# Fitting a nanobody to an AsnC family regulator

This site posed a problem of mixed chemistry: a binder had to cover exposed hydrophobic strands while accommodating the acidic and basic side chains around them. The target was an AsnC family transcriptional regulator from Candidatus Bathyarchaeota, possibly one domain of it.

Target: MARAFTLITVKPGTEDRVVEAIKGIKGVKRVYRICGPYDIIAEIETSELSALRDIVEKSIRKIPENRSSLTMIVLES

Starting nanobody: QVQLQESGGGLVQPGGSLRLSCAASGDTSNIFSIGWYRQAPGHQRELVAVKIGSRDLLYTESVKGRFTISRDNARKMVYLQMNSLKPEDTAVYYCNALVRGSGLRSDELESYWGQGTQVTVSS

The predicted pose of the binder on its target:
Amino acid sequence: MARAFTLITVKPGTEDRVVEAIKGIKGVKRVYRICGPYDIIAEIETSELSALRDIVEKSIRKIPENRSSLTMIVLES
Amino acid sequence: QVQLQESGGGLVQPGGSLRLSCAASGDTSNIFSIGWYRQAPGHQRELVAVKIGSRDLLYTESVKGRFTISRDNARKMVYLQMNSLKPEDTAVYYCNALVRGSGLRSDELESYWGQGTQVTVSS
């Protein structure tokens, strides 16, 4: 299993629309709207790392209102 | 409401170590994540390390293998152990918490910040 969290900033005023768009992506477990340094955090879980990279590169980064994103692979303790 | 107080900053030589502490107080029962950001002069505040929930540890690439985040729930403390320090690590380090609020939708998180603690790495 591959897990990651993606932190996203979006164009002002588009936060709820982008949250709903991300919720519709297969492999996204949860989506949170943040009142903080980022606008959205999304939890992604897939069977393989390649599928996780596809979600980030082909779905999340292609969202028109996405201004920036940072994806961090989970390191368990 | 959550209050965060950082400590442990200081001046250290390259290759040295420091341990930052973040004391959390107030309503800490709904913390989603807690961690560390840093800001160097002339730069934007950047993520360093964060602990999400009880298990998930995330580090920015430049600190992997050198920094370790840990949490002591009994003392309501979060630590950042910083080893093999480099001049590039010089910054103000801020503790941050994301909290699920009772007055917010279940998918919304509120961000709380400490006042920061200075870390300076130089000979």

Numbering ran sequentially along each chain, rather than by an antibody scheme. Every structure, and every gain, loss or lack of change, was a computational estimate rather than a measurement. Substitutions were made in the binder, each variant starting from the best design so far, the working design.

## The CDRs along the target's strands

The first variant was p.Leu57Ala + p.Arg100Lys. Leu57 in CDR2 had grazed target Ile73 and Leu75, while Arg100 in CDR3 had no steady partner. Predicted affinity was higher, and this became the working design. Ala57 made no steady contact, and Lys100 lay near the like-charged target Arg30. Binder Phe32 and Arg45 gained packing on target Ile41 and Pro37, respectively, which may have helped, though neither substitution could be credited alone.

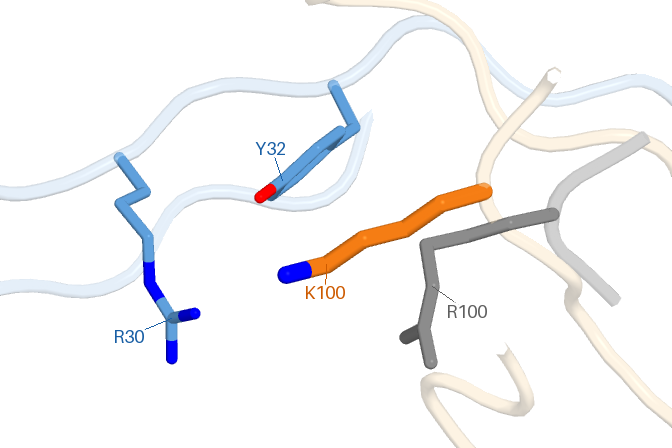
Substitution p.Arg100Lys near target Arg30 and Tyr32, with the old side chain gray, the new one orange and target residues blue. Here and below, any dashes link polar atoms that lie close in one sampled model; the text counts only contacts that most of the models share.

Next came p.Asp107Gly + p.Leu109Glu in CDR3. Asp107 had formed a salt bridge with target Lys23, Leu109 had packed on target Tyr32 and Ile34, and both had backbone hydrogen bonds to target Arg33. Predicted binding was far weaker. No reliable pose emerged, plausibly because one charge pair was removed and a carboxylate entered a hydrophobic patch.

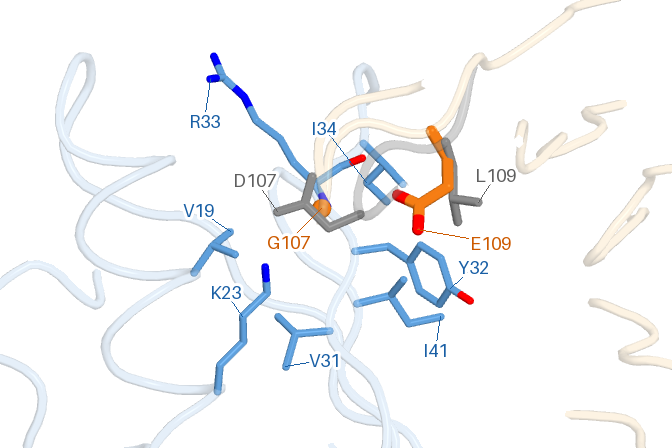
Substitutions p.Asp107Gly + p.Leu109Glu, overlaid on the earlier pose near target Lys23, Tyr32 and Ile34.

In p.Leu58Val + p.Ser111Gly, CDR2 Leu58 had rested on target Phe5, Met72 and Val74, and CDR3 Ser111 had hydrogen-bonded to the target's Cys35 backbone. Predicted affinity was much lower. The shorter valine missed Phe5, and glycine only brushed Cys35; either loss could have mattered.

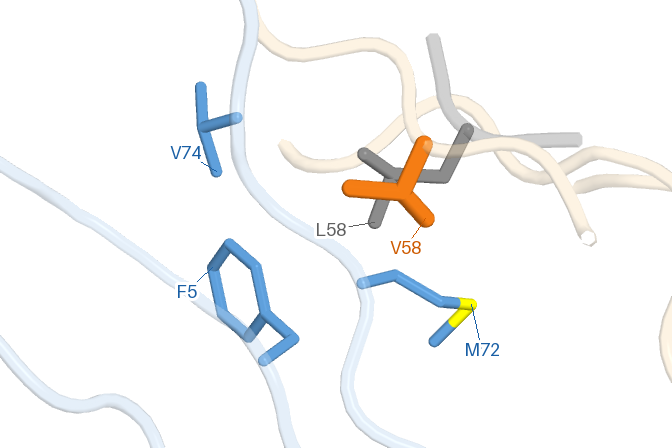
Substitution p.Leu58Val beside target Phe5, Met72 and Val74.

The variant p.Leu58Ile + p.Asp107Gly altered both that hydrophobic contact and the bridge to target Lys23. It gave far weaker predicted binding. The nanobody docked differently, with Ile58 on target Tyr32 and Gly107 bonded to the target's Ile73 backbone, suggesting that the original arrangement had lost its support.

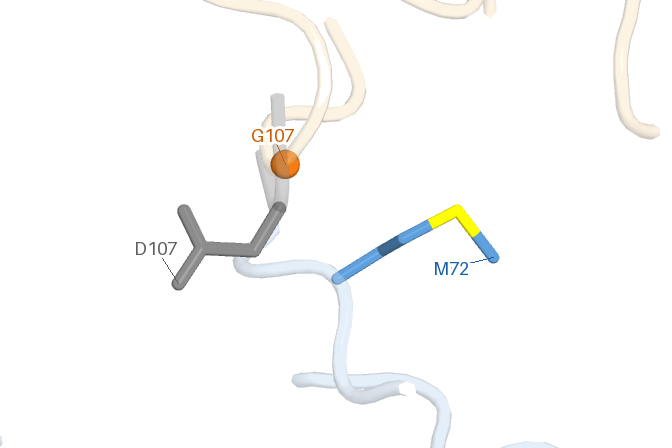
Substitution p.Asp107Gly near target Met72, with the old binder overlaid on the new pose.

The same two contacts were changed in p.Leu58Ile + p.Asp107Tyr. Predicted affinity was again far lower, and the model found no convincing placement. Tyrosine could not supply aspartate's charge, though isoleucine's different branching may also have contributed.

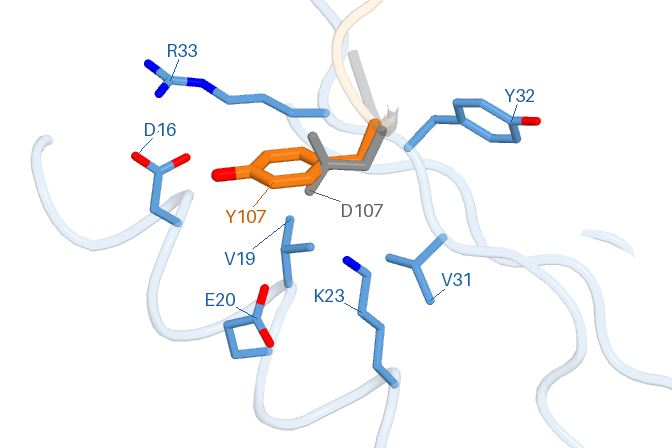
Substitution p.Asp107Tyr with target Glu20, Lys23 and Arg33.

With p.Ser33Thr + p.Ser106Pro, the original residues had touched little: CDR1 Ser33 had no steady partner, and CDR3 Ser106 skimmed target Tyr32. Predicted binding was weaker. Neither replacement made a steady contact, although binder Glu108 and Ser111 gained packing on target Arg33 and Cys35, respectively. The contacts did not explain the decline.

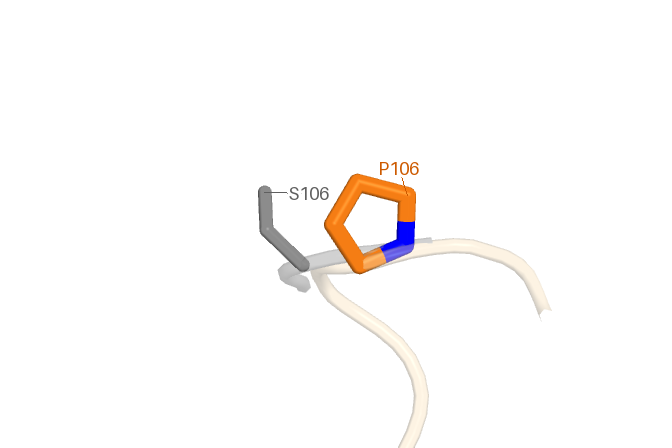
Substitution p.Ser106Pro, with no target residue close enough to draw.

The variant p.Phe32Tyr + p.Leu109Gly changed two residues that had packed on target Tyr32, with CDR1 Phe32 also reaching target Ile41. Much lower predicted affinity followed, with no dependable pose. Removing leucine's side chain probably uncovered hydrophobic surface, while the added hydroxyl's effect could not be separated.

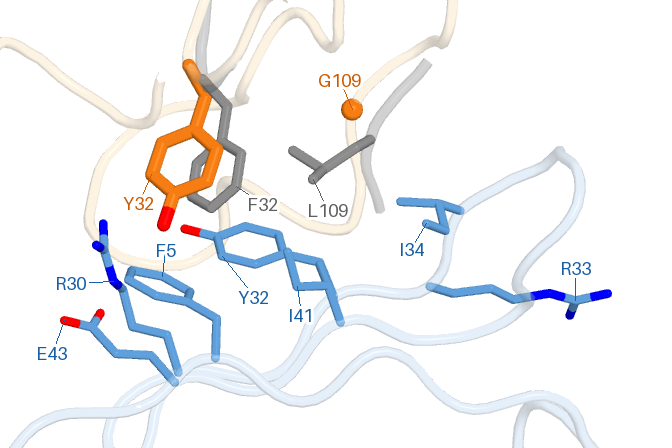
Substitutions p.Phe32Tyr + p.Leu109Gly, overlaid on the earlier pose near target Tyr32, Ile34 and Ile41.

## The charged rim

The single substitution p.Asp56Tyr replaced a CDR2 residue that had formed a salt bridge with target Arg3 and packed on target Val74. Predicted binding was stronger, and the variant became the working design. Tyr56 hydrogen-bonded to Arg3 and packed on it, as well as on target Phe5 and Val74. A ring that covered hydrophobic surface while keeping a polar contact apparently outweighed the charge pair.

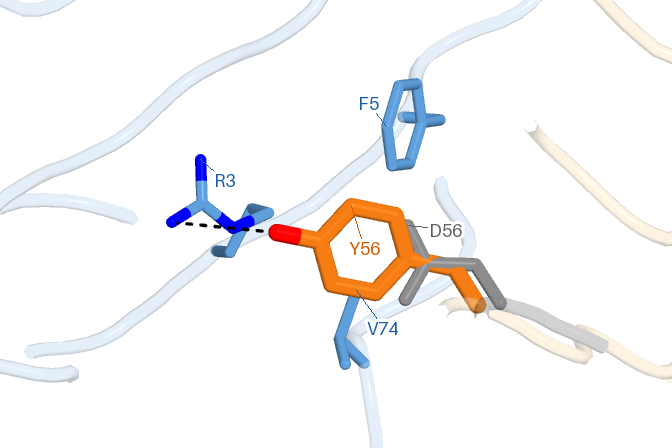
Substitution p.Asp56Tyr beside target Arg3, Phe5 and Val74.

In p.Arg105Gly + p.Ser106Asn, CDR3 Arg105 had paired with Asp16 on the target's helix, and Ser106 had grazed target Tyr32. Predicted affinity was far lower. Neither new residue held a steady contact, and binder Leu47 and Lys100 lost packing. The missing salt bridge was a likely contributor.

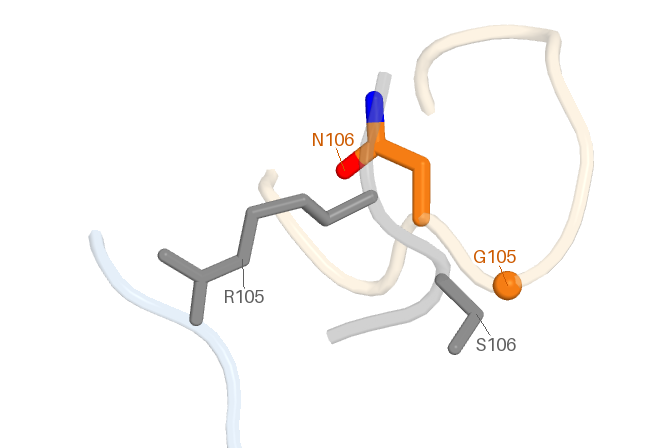
Substitutions p.Arg105Gly + p.Ser106Asn, with the old binder overlaid on the new pose and no target residue close enough to draw.

Then p.Asp107Gly was tested alone, removing the side chain that had paired with target Lys23 near the like-charged Glu20. Predicted binding was much weaker. The backbone bond to target Arg33 survived, implying that the side chain itself mattered and that attraction to Lys23 outweighed any repulsion from Glu20.

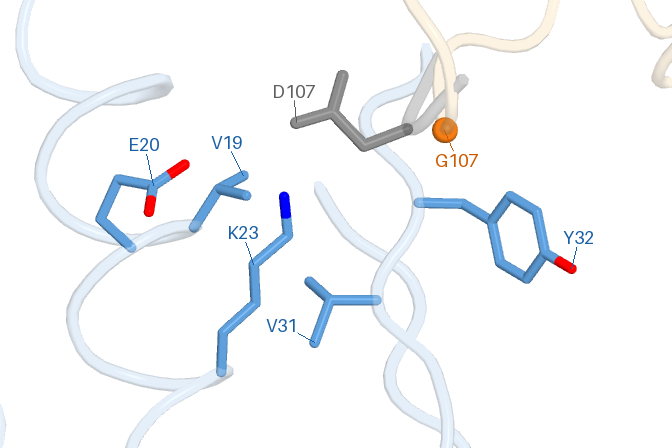
Substitution p.Asp107Gly near target Glu20 and Lys23.

## The hydrophobic face and its borders

The variant p.Val50Tyr + p.Tyr59Thr changed two CDR2 residues that had only brushed target Met72. Its predicted affinity was higher, so it became the working design. Tyr50 reached target Leu7, as did framework Leu47, while Thr59 still grazed Met72. Fuller coverage of Leu7 was a plausible explanation, although the substitutions were never separated.

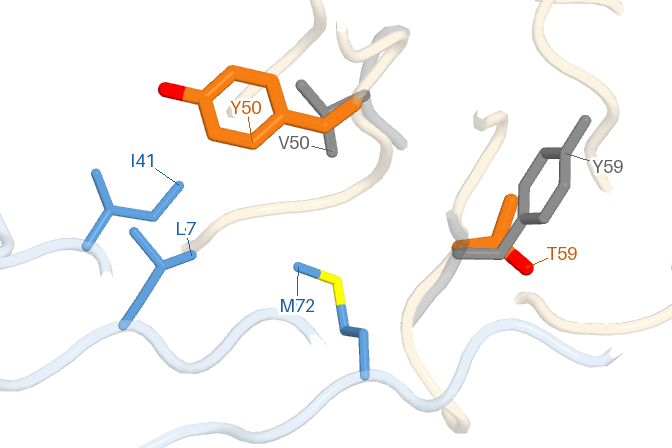
Substitutions p.Val50Tyr + p.Tyr59Thr with target Leu7, Ile41 and Met72.

For p.Phe32Ile + p.Leu98Tyr, binder Phe32 had lain against target Tyr32 and Ile41, and CDR3 Leu98 against target Ile34. Predicted binding was far weaker, and the pose was uncertain. Losing a flat ring at one position or crowding the other could have spoiled the fit.

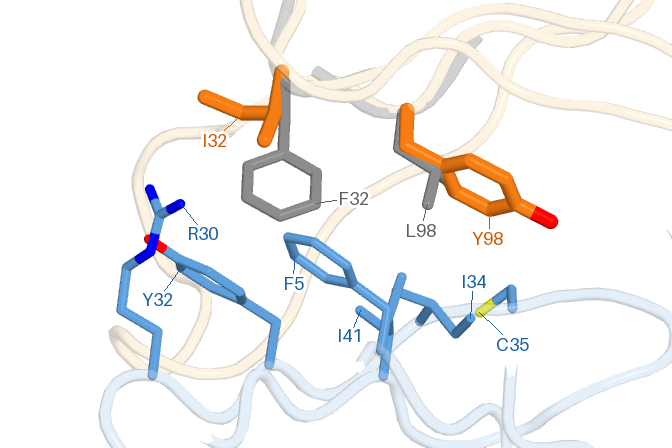
Substitutions p.Phe32Ile + p.Leu98Tyr, overlaid on the earlier pose near target Tyr32, Ile34 and Ile41.

The substitution p.Leu58Lys changed only the leucine resting on target Phe5, Met72 and Val74. Predicted affinity was much lower, with no trustworthy pose. This patch seemed to need leucine's hydrophobic shape, and burying a charge there would probably have been costly.

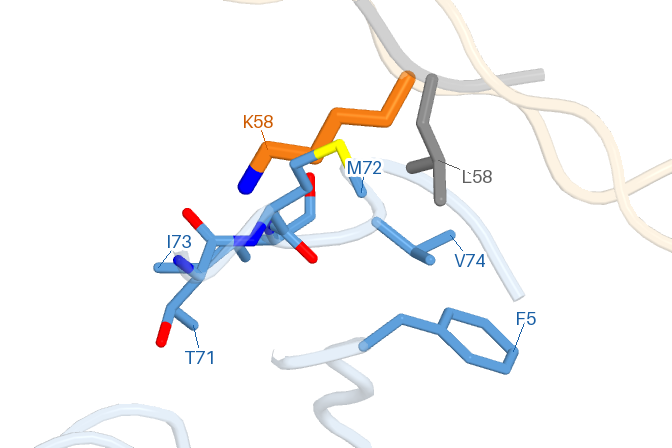
Substitution p.Leu58Lys, overlaid on the earlier pose near target Phe5, Met72 and Val74.

In p.Tyr56Asp + p.Glu108Phe, Tyr56 had engaged target Arg3, Phe5 and Val74, whereas CDR3 Glu108 had skimmed target Tyr32 and Arg33. Far weaker binding was predicted. Asp56 restored the Arg3 salt bridge but lost Val74 and lay near target Glu43, also negative; Phe108 packed on Arg33. This agreed with the earlier preference for tyrosine, though Phe108 may have added to the loss.

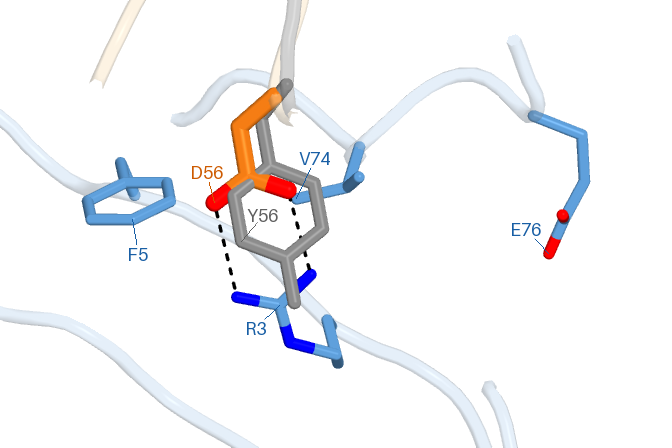
Substitution p.Tyr56Asp beside target Arg3, Phe5 and Val74.

## CDR3 at the strand edge and neighbouring contacts

The variant p.Asp107Glu + p.Ser111Asn lengthened the side chains bonded to target Lys23 and the target's Cys35 backbone. Predicted affinity was far lower. Both bonds persisted, and Asn111 also reached the target's Gly36 backbone, but binder Arg105 lost its bridge to target Asp16. The longer residues may have shifted the loop.

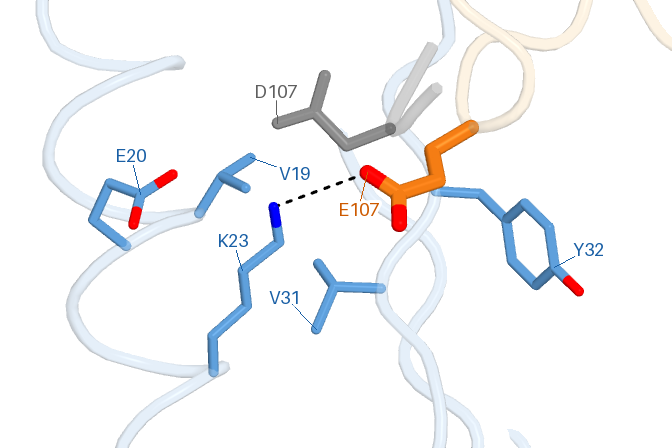
Substitution p.Asp107Glu near target Glu20 and Lys23.

With p.Phe32Ile + p.Leu109Lys, the residues covering target Tyr32, Ile34 and Ile41 were changed together. The result was much weaker predicted binding and no reliable placement. Ring loss and a charge against hydrophobic surface were both possible causes.

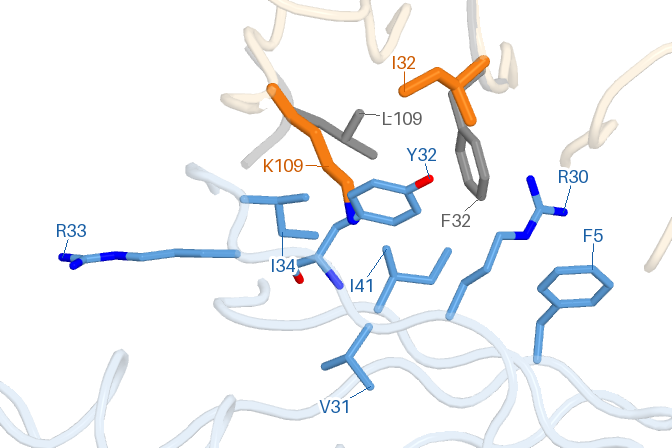
Substitutions p.Phe32Ile + p.Leu109Lys, overlaid on the earlier pose near target Tyr32, Ile34 and Ile41.

In p.Leu58Tyr + p.Leu109Ile, Leu58 had covered target Phe5, Met72 and Val74, and Leu109 target Tyr32 and Ile34. Predicted affinity was much lower. Ile109 kept its packing and added a backbone bond to target Cys35, but Tyr58 retained only Met72. Poor fit at position 58 seemed the likelier cause, although neither change was isolated.

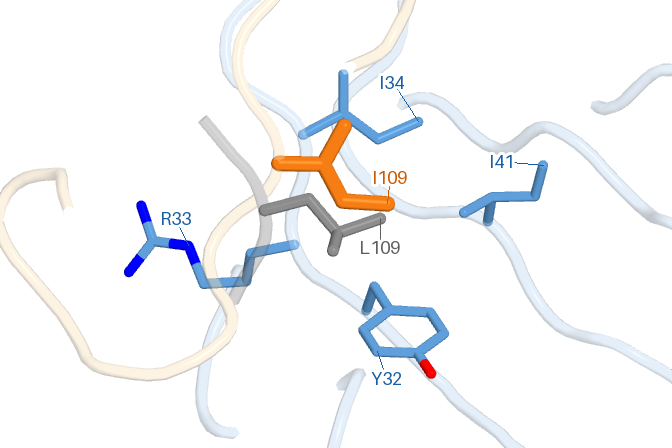
Substitution p.Leu109Ile beside target Tyr32, Arg33 and Ile34.

The variant p.Phe32His + p.Asp107Gly replaced the ring on target Tyr32 and Ile41 and the partner of target Lys23. Predicted binding was far weaker. His32 kept only Tyr32, and the bridges to target Lys23 and Asp16 both disappeared. Gly107 had caused a large loss alone, so histidine's share remained unclear.

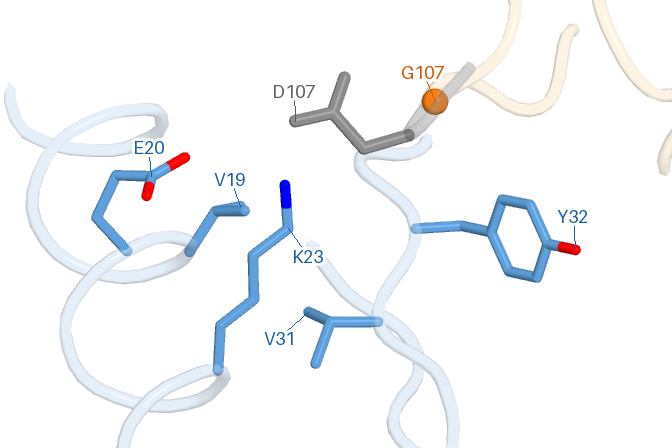
Substitution p.Asp107Gly with target Glu20, Lys23 and Tyr32.

## The whole interface

The best design carried p.Val50Tyr + p.Asp56Tyr + p.Leu57Ala + p.Tyr59Thr + p.Arg100Lys. Its predicted affinity was far higher than the starting nanobody's, and its interface was modelled with confidence.

Final nanobody: QVQLQESGGGLVQPGGSLRLSCAASGDTSNIFSIGWYRQAPGHQRELVAYKIGSRYALTTESVKGRFTISRDNARKMVYLQMNSLKPEDTAVYYCNALVKGSGLRSDELESYWGQGTQVTVSS

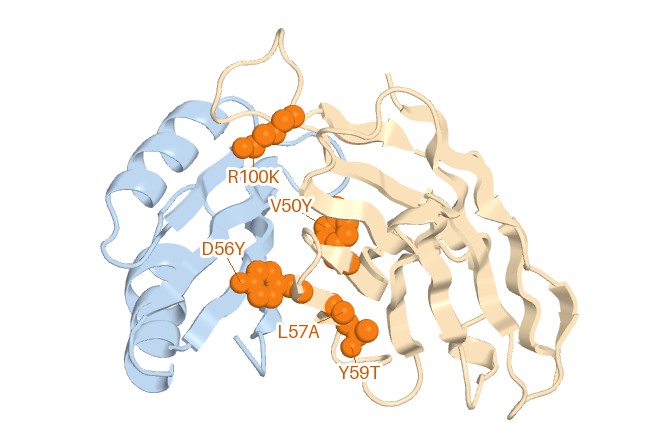
The final complex, with the target pale blue, the binder pale orange and side chains differing from the start as orange spheres.

The predictions favored broad hydrophobic coverage of the target's strands: binder Leu58 on Phe5, Met72 and Val74, and Tyr56 combining packing with a hydrogen bond to Arg3. Paired changes, less conclusively, supported binder Tyr50 on target Leu7, and Phe32, Leu98 and Leu109 over target Tyr32, Ile34 and Ile41. Framework residues Tyr37, Arg45 and Trp113 covered target Pro37 throughout the final interface's loop contact.

At the rim, the predictions favored binder Asp107 opposite target Lys23 and, less directly, Arg105 opposite target Asp16, alongside CDR3 backbone pairing with target Arg33. They argued against removing those salt bridges, reshaping Leu58, or putting charges at binder positions 58 and 109.